Engineer: The target is a YabP/YqfC family sporulation protein from Bacillota: MQNEIRQSILTLENQSRLALTGVERVDSFSDREIRLTVGGKKARIEGSKLKVLSFSEGSGNFTASGNVDSIRFSQTVKGASHLFK

The starting antibody Fv, numbered sequentially along each chain (H: heavy, L: light, target residues unprefixed), is: VH: EVQLQESGPSLVKPSQTLSLTCSVTGDSVDDNDYSWIRKFPGNKLEYMGYIYLFDRARYHPSLKSRISITRDTSKNQHYLQLSSVTTEDTATYYCANNGLAYWGEGTLVTVSA VL: DIVLTQSPATLSVTPGDSVSLSCRASQSIDDDLHWYQQKSHESPRLLIKYADTRLSGIPSRFSGSGSGTDFTLSINSVETEDFGMYFCQQSFDVISTFGGGTKLEIK

A model of the two together, with the target as the first chain:
């Protein structure tokens, strides 16, 4: 039984400071790209000089800095049921 | 600009632990995640796992019981340990950065009695 | 695991030919598909990320297309330096998988 409350709020200041709530997992990071799981969807942040400033697994609060070029959320259909575990 | 180099033994006996080091220059190992990939004879590539934020790592499920990926930020290095090796672990081992854009030269490890 | 099936296993061509290499995923992976070249005695080289985005320094004769399950790497007018192995890789899962490769060889 999986019960999740999925709320996320994105704040982007001057395309250089990002805060995102509801982050479940940091999947990968680099100075050019950060990948996250947010509310069961994938998020992809692209840019330059990216740094993860903080991440709290308990609260789901995530912050990063750097030059942000784009922020994309996947439209992954979760109906791909019964993939292997 | 970013350079990665694998080092470690080229020959390991069955049942031993394979230990490899990846030395990184031109980047800080705590600013990116880093991966280990191996290429088997016959040109098959396997993504073994990676280390990311807070020294956590994720591993290929088939390796989870015997793999460990760690890092030492003071030396700008990250490490692969693979325990209980068999001849099936004979492969060229690569380290790479996030996105697999920069790869080390690779090091051939032969597991032979 | 997400299985990537590359075809054909081998392509024998003459320099100047144009070719297409196929990668098929066992499930939809959106655009999370990347293409690599590996020549003899070299490390893999990333050519195309996210299905169609060519990395800086990669010749324009390389292009990628596709989304979902079917992906193609195209090489327009193959040059002698292009012979070698080509791999696709998915990053849809946090633990990636690679295709079995296509060998591009001189006819």
């Amino acid at each position: 039984m999986q019960n999740e409350i999925r709320q996320s709020i994105l704040t982007l200041e001057n395309q250089s400071r990002l805060a995102l709530t509801g982050v479940e997992r940091v999947d990968s990071f680099s100075d050019r790209e950060i990948r996250l799981t947010v509310g069961g969807k994938k998020a992809r942040i692209e840019g330059s000089k990216l740094k993860v400033l903080s991440f709290s697994e308990g609260s789901g609060n995530f912050t990063a800095s750097g030059n942000v070029d784009s922020i994309r959320f996947s439209q992954t259909v979760k109906g791909a049921s019964h993939l292997f575990k | 600009e970013v350079q990665l180099q694998e080092s470690g033994p080229s020959l390991v006996k069955p049942s031993q632990t394979l230990s490899l080091t990846c030395s990184v220059t031109g980047d800080s190992v705590d600013d990116n995640d880093y991966s280990w990939i191996r290429k088997f004879p016959g040109n098959k590539l396997e993504y073994m796992g990676y280390i990311y934020l807070f020294d956590r790592a994720r591993y290929h499920p088939s390796l989870k019981s015997r793999i460990s990926i760690t890092r030492d930020t003071s030396k700008n290095q990250h490490y692969l340990q693979l325990s209980s090796v068999t001849t099936e672990d004979t492969a060229t081992y690569y380290c790479a950065n996030n996105g697999l854009a920069y790869w080390g030269e690779g090091t051939l490890v032969t597991v032979s009695a | 695991d997400i299985v990537l099936t590359q075809s054909p296993a081998t392509l024998s061509v003459t320099p100047g030919d144009s070719v297409s290499l196929s990668c098929r995923a066992s499930q939809s992976i959106d655009d999370d598909l990347h293409w690599y070249q590996q020549k003899s005695h070299e490390s893999p080289r990333l050519l195309i990320k996210y299905a169609d985005t060519r990395l800086s320094g990669i010749p324009s004769r390389f292009s990628g297309s596709g989304s979902g399950t079917d992906f193609t790497l195209s090489i327009n007018s193959v040059e002698t330096e292009d012979f070698g192995m080509y791999f696709c890789q998915q990053s849809f899962d946090v633990i990636s998988t690679f295709g079995g490769g296509t060998k591009l060889e001189i006819k």

Analyst: All structures and binding effects here are computed predictions, not measurements.

Engineer: The first mutant has L to R at position H:53, R to A at H:58 and D to S at L:93. What happens?

Analyst: H:L53 rests against V26, F29 and V52, H:R58 hydrogen-bonds to the V26 and D27 backbone, and L:D93 has no stable contact. The predicted effect is strongly negative. No reliable pose emerges. Putting charge into a hydrophobic patch and losing backbone bonds could both contribute.

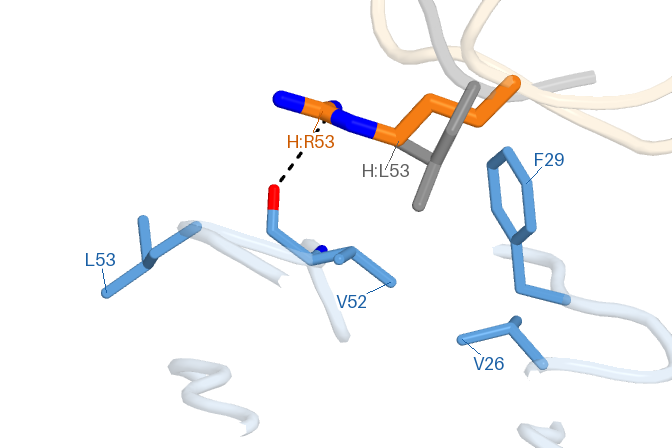
L to R at H:53 near target V26, F29 and V52, with the old side chain gray, the new one orange and target residues blue. Throughout, dashed lines are the polar contacts of just the one model drawn; the text counts only contacts that most of the models share.

Engineer: What about R to S at H:58 with D to L at L:30?

Analyst: The arginine lies against R25 while bonding to the backbone, and L:D30 hydrogen-bonds to T76. This scores below the baseline, still the starting design. Serine seems too short to reach the strand, and leucine only grazes S74.

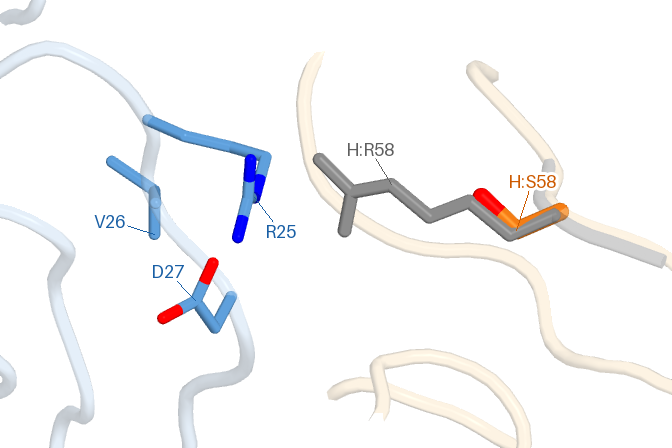
R to S at H:58, with target R25, V26 and D27.

Engineer: And Y to V at H:52, D to N at L:30 and S to L at L:91?

Analyst: These residues contact F29, T76 and R35, respectively. The combination is predicted to be neutral. The F29 contact and T76 bond disappear, while L:L91 keeps a backbone bond to R35 and packs against it, perhaps compensating.

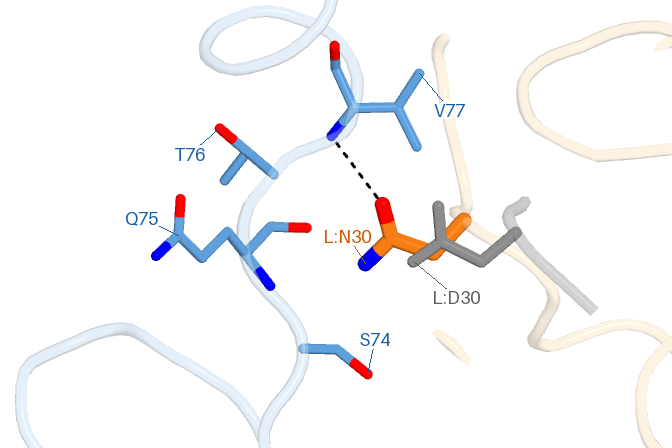
D to N at L:30, with target S74, Q75 and T76.

Engineer: How about N to S at H:98 and V to L at L:94?

Analyst: H:N98 brushes S28 and F29, and L:V94 sits against D27. The pair is predicted to boost binding and becomes the baseline. H:S98 remains peripheral, but the longer leucine also reaches R25, which may explain the gain.

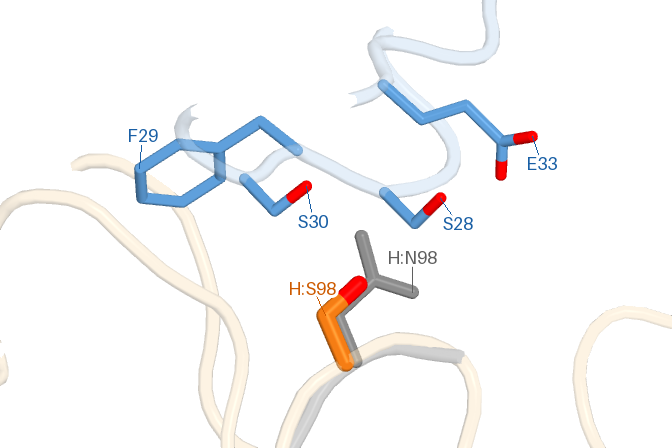
N to S at H:98, with target S28, F29 and S30.

Engineer: Next, D to N at H:31 and L to E at L:55?

Analyst: In this baseline H:D31 only skims K51 and the F29 to D31 stretch, and L:L55 has no lasting contact. The prediction is essentially unchanged, as are their contacts. The baseline stays.

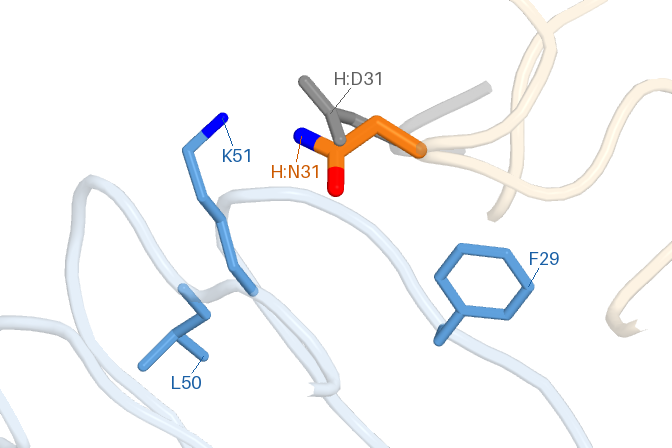
D to N at H:31, with target F29, L50 and K51.

Engineer: What if we make R to N at H:58 and L to N at L:94?

Analyst: Both pack against R25, and H:R58 supplies its backbone bonds. The mutant comes out behind in the prediction. L:N94 hydrogen-bonds to D27, but H:N58 loses touch and neither covers R25, apparently a poor trade.

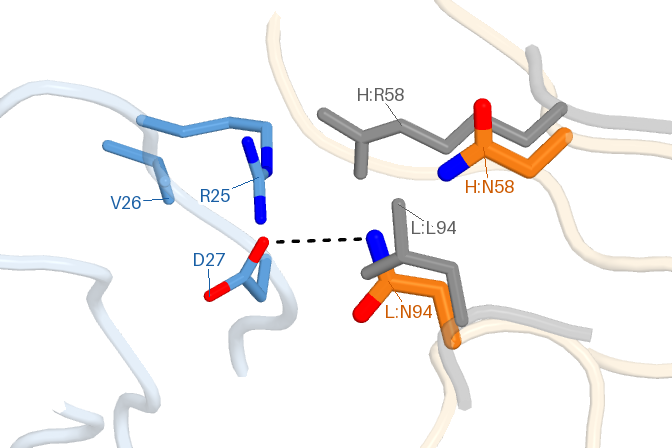
R to N at H:58 and L to N at L:94, with target R25, V26 and D27.

Engineer: Consider S to H at H:98, S to E at L:91 and L to S at L:94.

Analyst: H:S98 grazes F29 and S30, L:S91 bonds to R35 through its backbone, and L:L94 covers R25 and D27. The set is predicted to diminish binding. Histidine meets S28 and glutamate forms a salt bridge with R35, but losing the leucine's packing may outweigh both.

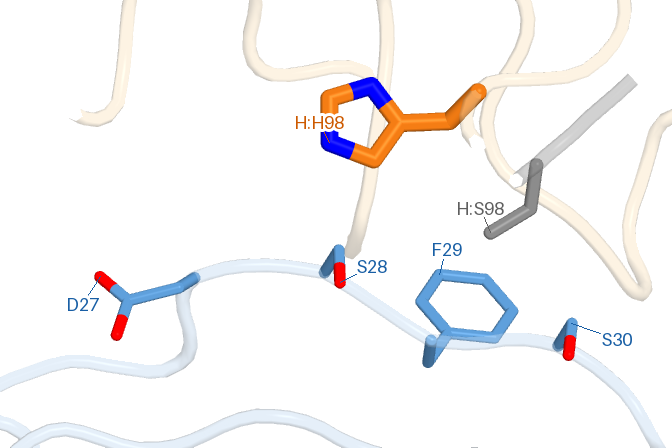
S to H at H:98, with target D27, S28, F29 and S30.

Engineer: How do D to N at H:31, A to E at H:101 and F to W at L:92 fare?

Analyst: H:D31 is marginal, H:A101 has no steady partner, and L:F92 packs and backbone-bonds with K42. This scores above the baseline and replaces it. H:N31 bonds to the L50 backbone, H:E101 forms a salt bridge with R32, and tryptophan keeps the K42 contacts. The H:31 mutation appeared in a neutral mutant, so the other two look likelier contributors.

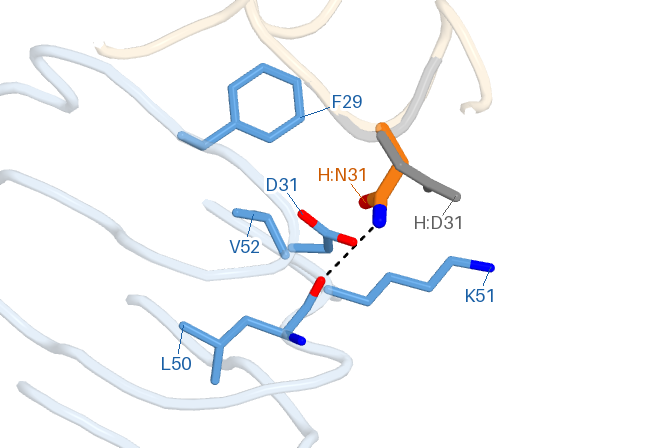
D to N at H:31, with target L50, K51 and V52.

Engineer: Now D to Y at H:33 and Y to F at L:50?

Analyst: H:D33 nestles against S28 and F29, hydrogen-bonding twice to the F29 backbone. L:Y50 bonds to E33 and leans on R44. The mutant falls far behind in the prediction. The pose shifts, H:Y33 bonds to V26 instead, and L:F50 loses contact. Added bulk and the missing hydroxyl are both plausible causes.

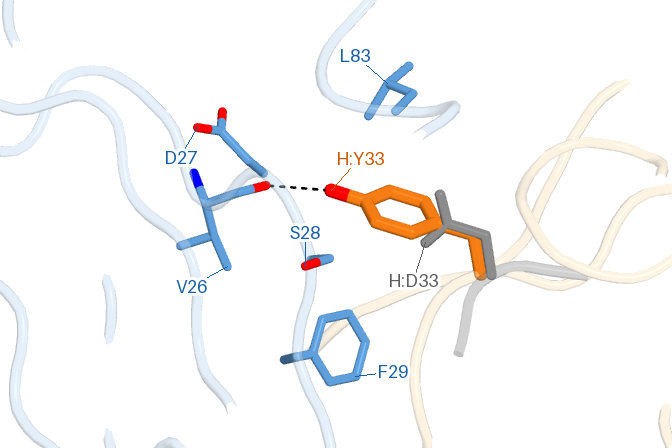
D to Y at H:33, with the old binder overlaid on the new pose near target V26 through F29.

Engineer: What about N to M at H:32, Y to R at H:52 and S to A at L:91?

Analyst: H:N32 touches S30 and bonds to the target's D31 backbone, H:Y52 contacts F29, and L:S91 bonds to R35. The predicted effect is negative. Both hydrogen bonds go, and H:R52 sits near R25, where like charges may repel.

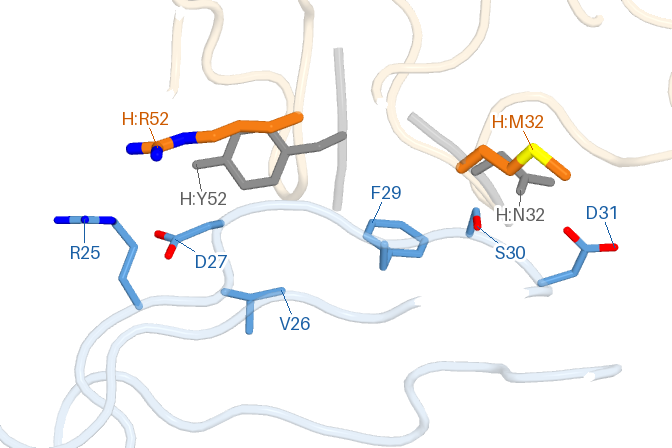
N to M at H:32 and Y to R at H:52, with target R25, F29, S30 and D31.

Engineer: And D to S at H:33, F to Y at H:54 and G to L at H:99?

Analyst: H:D33 holds the F29 backbone, H:F54 brushes F55, and H:G99 makes no firm contact. The trio is predicted to be beneficial and is carried forward. Serine keeps both F29 bonds, tyrosine bonds to the F55 backbone, and leucine packs against S28, F29, E33 and R35, probably filling unused space. H:E101 trades R32 for S30.

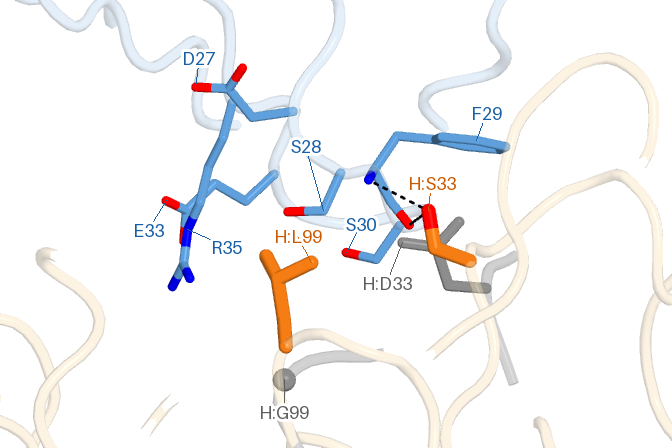
D to S at H:33 and G to L at H:99, with target S28, F29, E33 and R35.

Engineer: Then N to D at H:32, S to I at H:33 and Y to W at H:54?

Analyst: H:N32 lies against S30, while H:S33 and H:Y54 bond to the F29 and F55 backbones. This scores far below the baseline. The pose moves and those bonds vanish although packing persists, suggesting that packing cannot replace them.

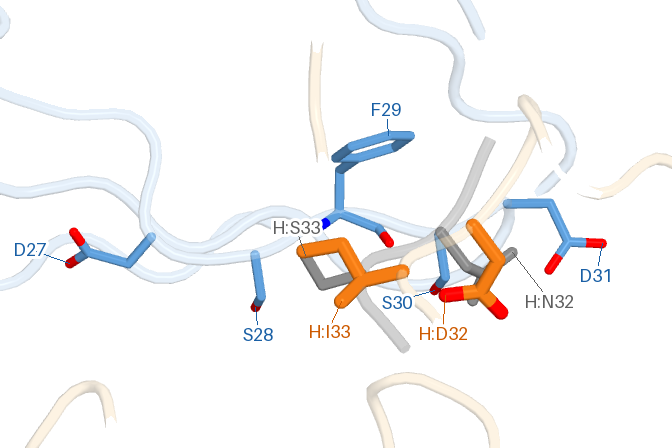
N to D at H:32 and S to I at H:33, with target S28, F29 and S30.

Engineer: How about S to G at H:33, Y to F at H:52 and N to Q at H:97?

Analyst: Beside the serine's F29 bonds, H:Y52 skims V26 and F29, and H:N97 skims S30. The mutant is predicted to be strongly deleterious. H:F52 packs against F29 and H:Q97 bonds to S30, but glycine keeps only one bond and H:L99 leaves S28 and F29, which may matter more.

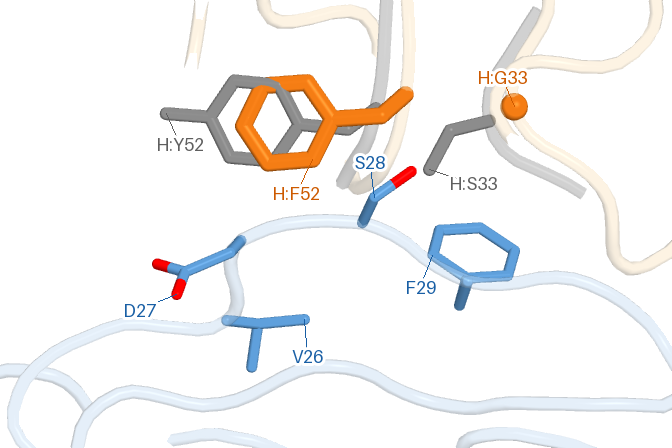
S to G at H:33 and Y to F at H:52, with target V26 through F29.

Engineer: What of S to A at H:33, R to E at H:58 and E to S at H:101?

Analyst: They hydrogen-bond to F29, D27 and S30, respectively. The predicted effect is negative. Alanine retains one F29 bond, the other two lose contact, and H:L99 again leaves S28 and F29. Removing like-charge pairings at H:58 and H:101 apparently cannot compensate.

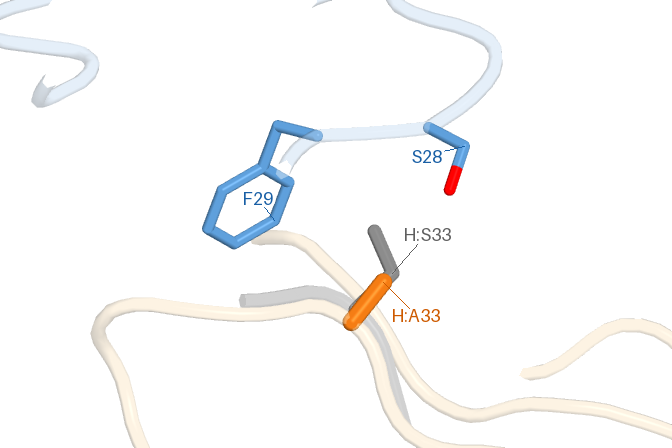
S to A at H:33, with target S28 and F29.

Engineer: Suppose we make D to S at H:27, N to H at H:31 and S to I at H:33.

Analyst: H:D27 grazes the target's D31, H:N31 rests on K51, and H:S33 grips F29. This comes out behind in the prediction. Histidine keeps K51, but isoleucine lacks one F29 bond and H:L99 loses packing. A small polar residue at H:33 may help seat that leucine.

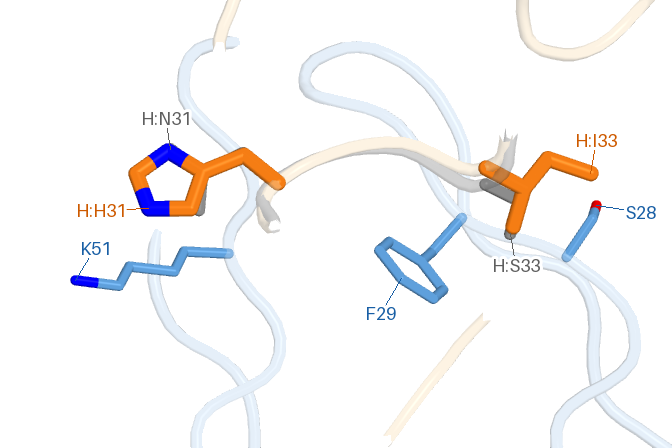
N to H at H:31 and S to I at H:33, with target S28, F29 and K51.

Engineer: And L to A at H:99 with Y to L at H:102?

Analyst: H:L99 spans S28, F29, E33 and R35, and H:Y102 hydrogen-bonds to the target's D31 and R32. The pair is predicted to diminish binding. Neither replacement holds a contact, probably because alanine lacks reach and leucine lacks a hydroxyl.

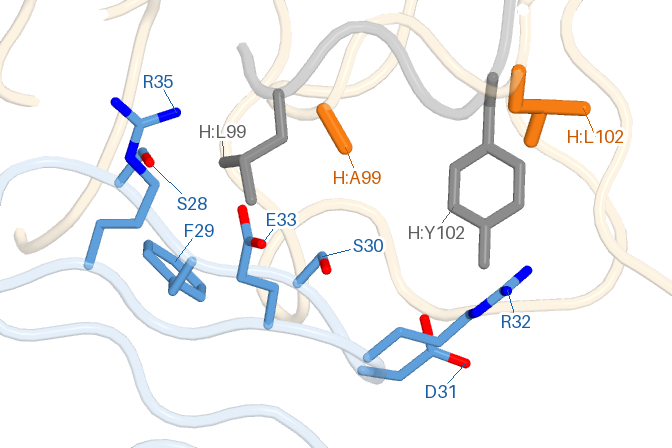
L to A at H:99 and Y to L at H:102, with target S28 through E33 and R35.

Engineer: What about D to S at H:27, R to F at H:58 and D to S at L:93?

Analyst: The aspartates only brush the target's D31 and K42, while H:R58 bonds to the D27 backbone. The mutant scores below the baseline. L:S93 still grazes K42 and the other two make no stable contact, so the lost arginine bond is the likeliest cause.

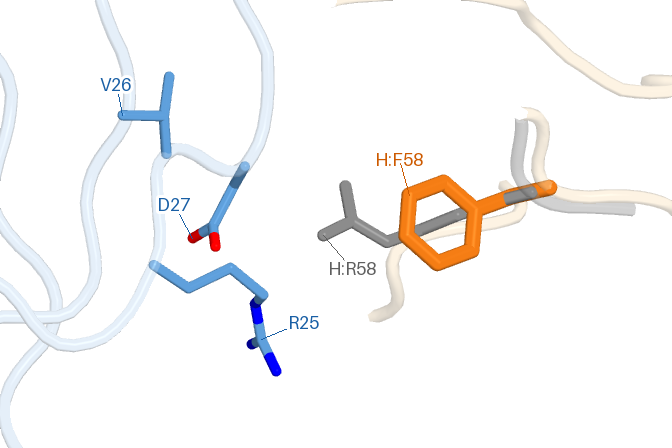
R to F at H:58, with target R25, V26 and D27.

Engineer: Which design is best overall?

Analyst: The one carrying H:N31, H:S33, H:Y54, H:S98, H:L99, H:E101, L:W92 and L:L94, which scores far above the start with a confidently predicted interface: VH: EVQLQESGPSLVKPSQTLSLTCSVTGDSVDNNSYSWIRKFPGNKLEYMGYIYLYDRARYHPSLKSRISITRDTSKNQHYLQLSSVTTEDTATYYCANSLLEYWGEGTLVTVSA VL: DIVLTQSPATLSVTPGDSVSLSCRASQSIDDDLHWYQQKSHESPRLLIKYADTRLSGIPSRFSGSGSGTDFTLSINSVETEDFGMYFCQQSWDLISTFGGGTKLEIK

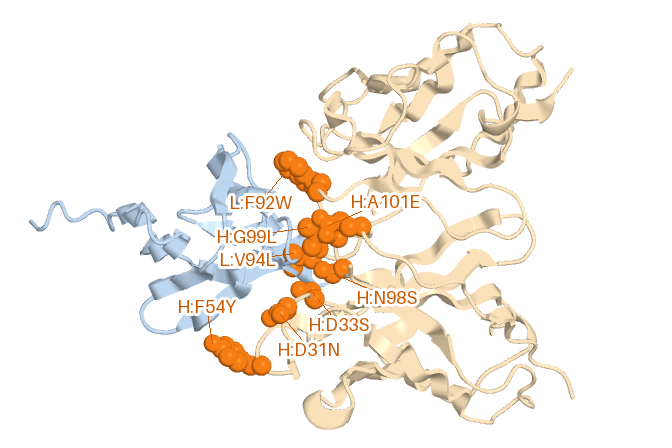
The final complex, with the target pale blue, the binder pale orange and side chains differing from the start as orange spheres.

Engineer: What does this target want from a binder?

Analyst: The predictions favor hydrogen bonds to its backbone: a small polar residue at H:33 for F29, tyrosine at H:54 for F55, and arginine at H:58 for D27, despite nearby R25. They favor leucines for packing, with H:53 against V26, F29, V52 and F55, H:99 between F29 and R35, and L:94 over R25 and D27.

The charged rim suits tyrosines at H:102 and L:50, an aromatic at L:92 against K42, and complementary charges: H:R56 with E57, L:K49 with E33, L:D31 with R44 and L:D32 with K42.

They disfavor bulky or nonpolar residues at H:33, replacing H:R58, shrinking H:L99 or L:L94, and arginine beside F29 at H:52 or H:53. Since mutations always come in groups, each single-position preference remains an inference.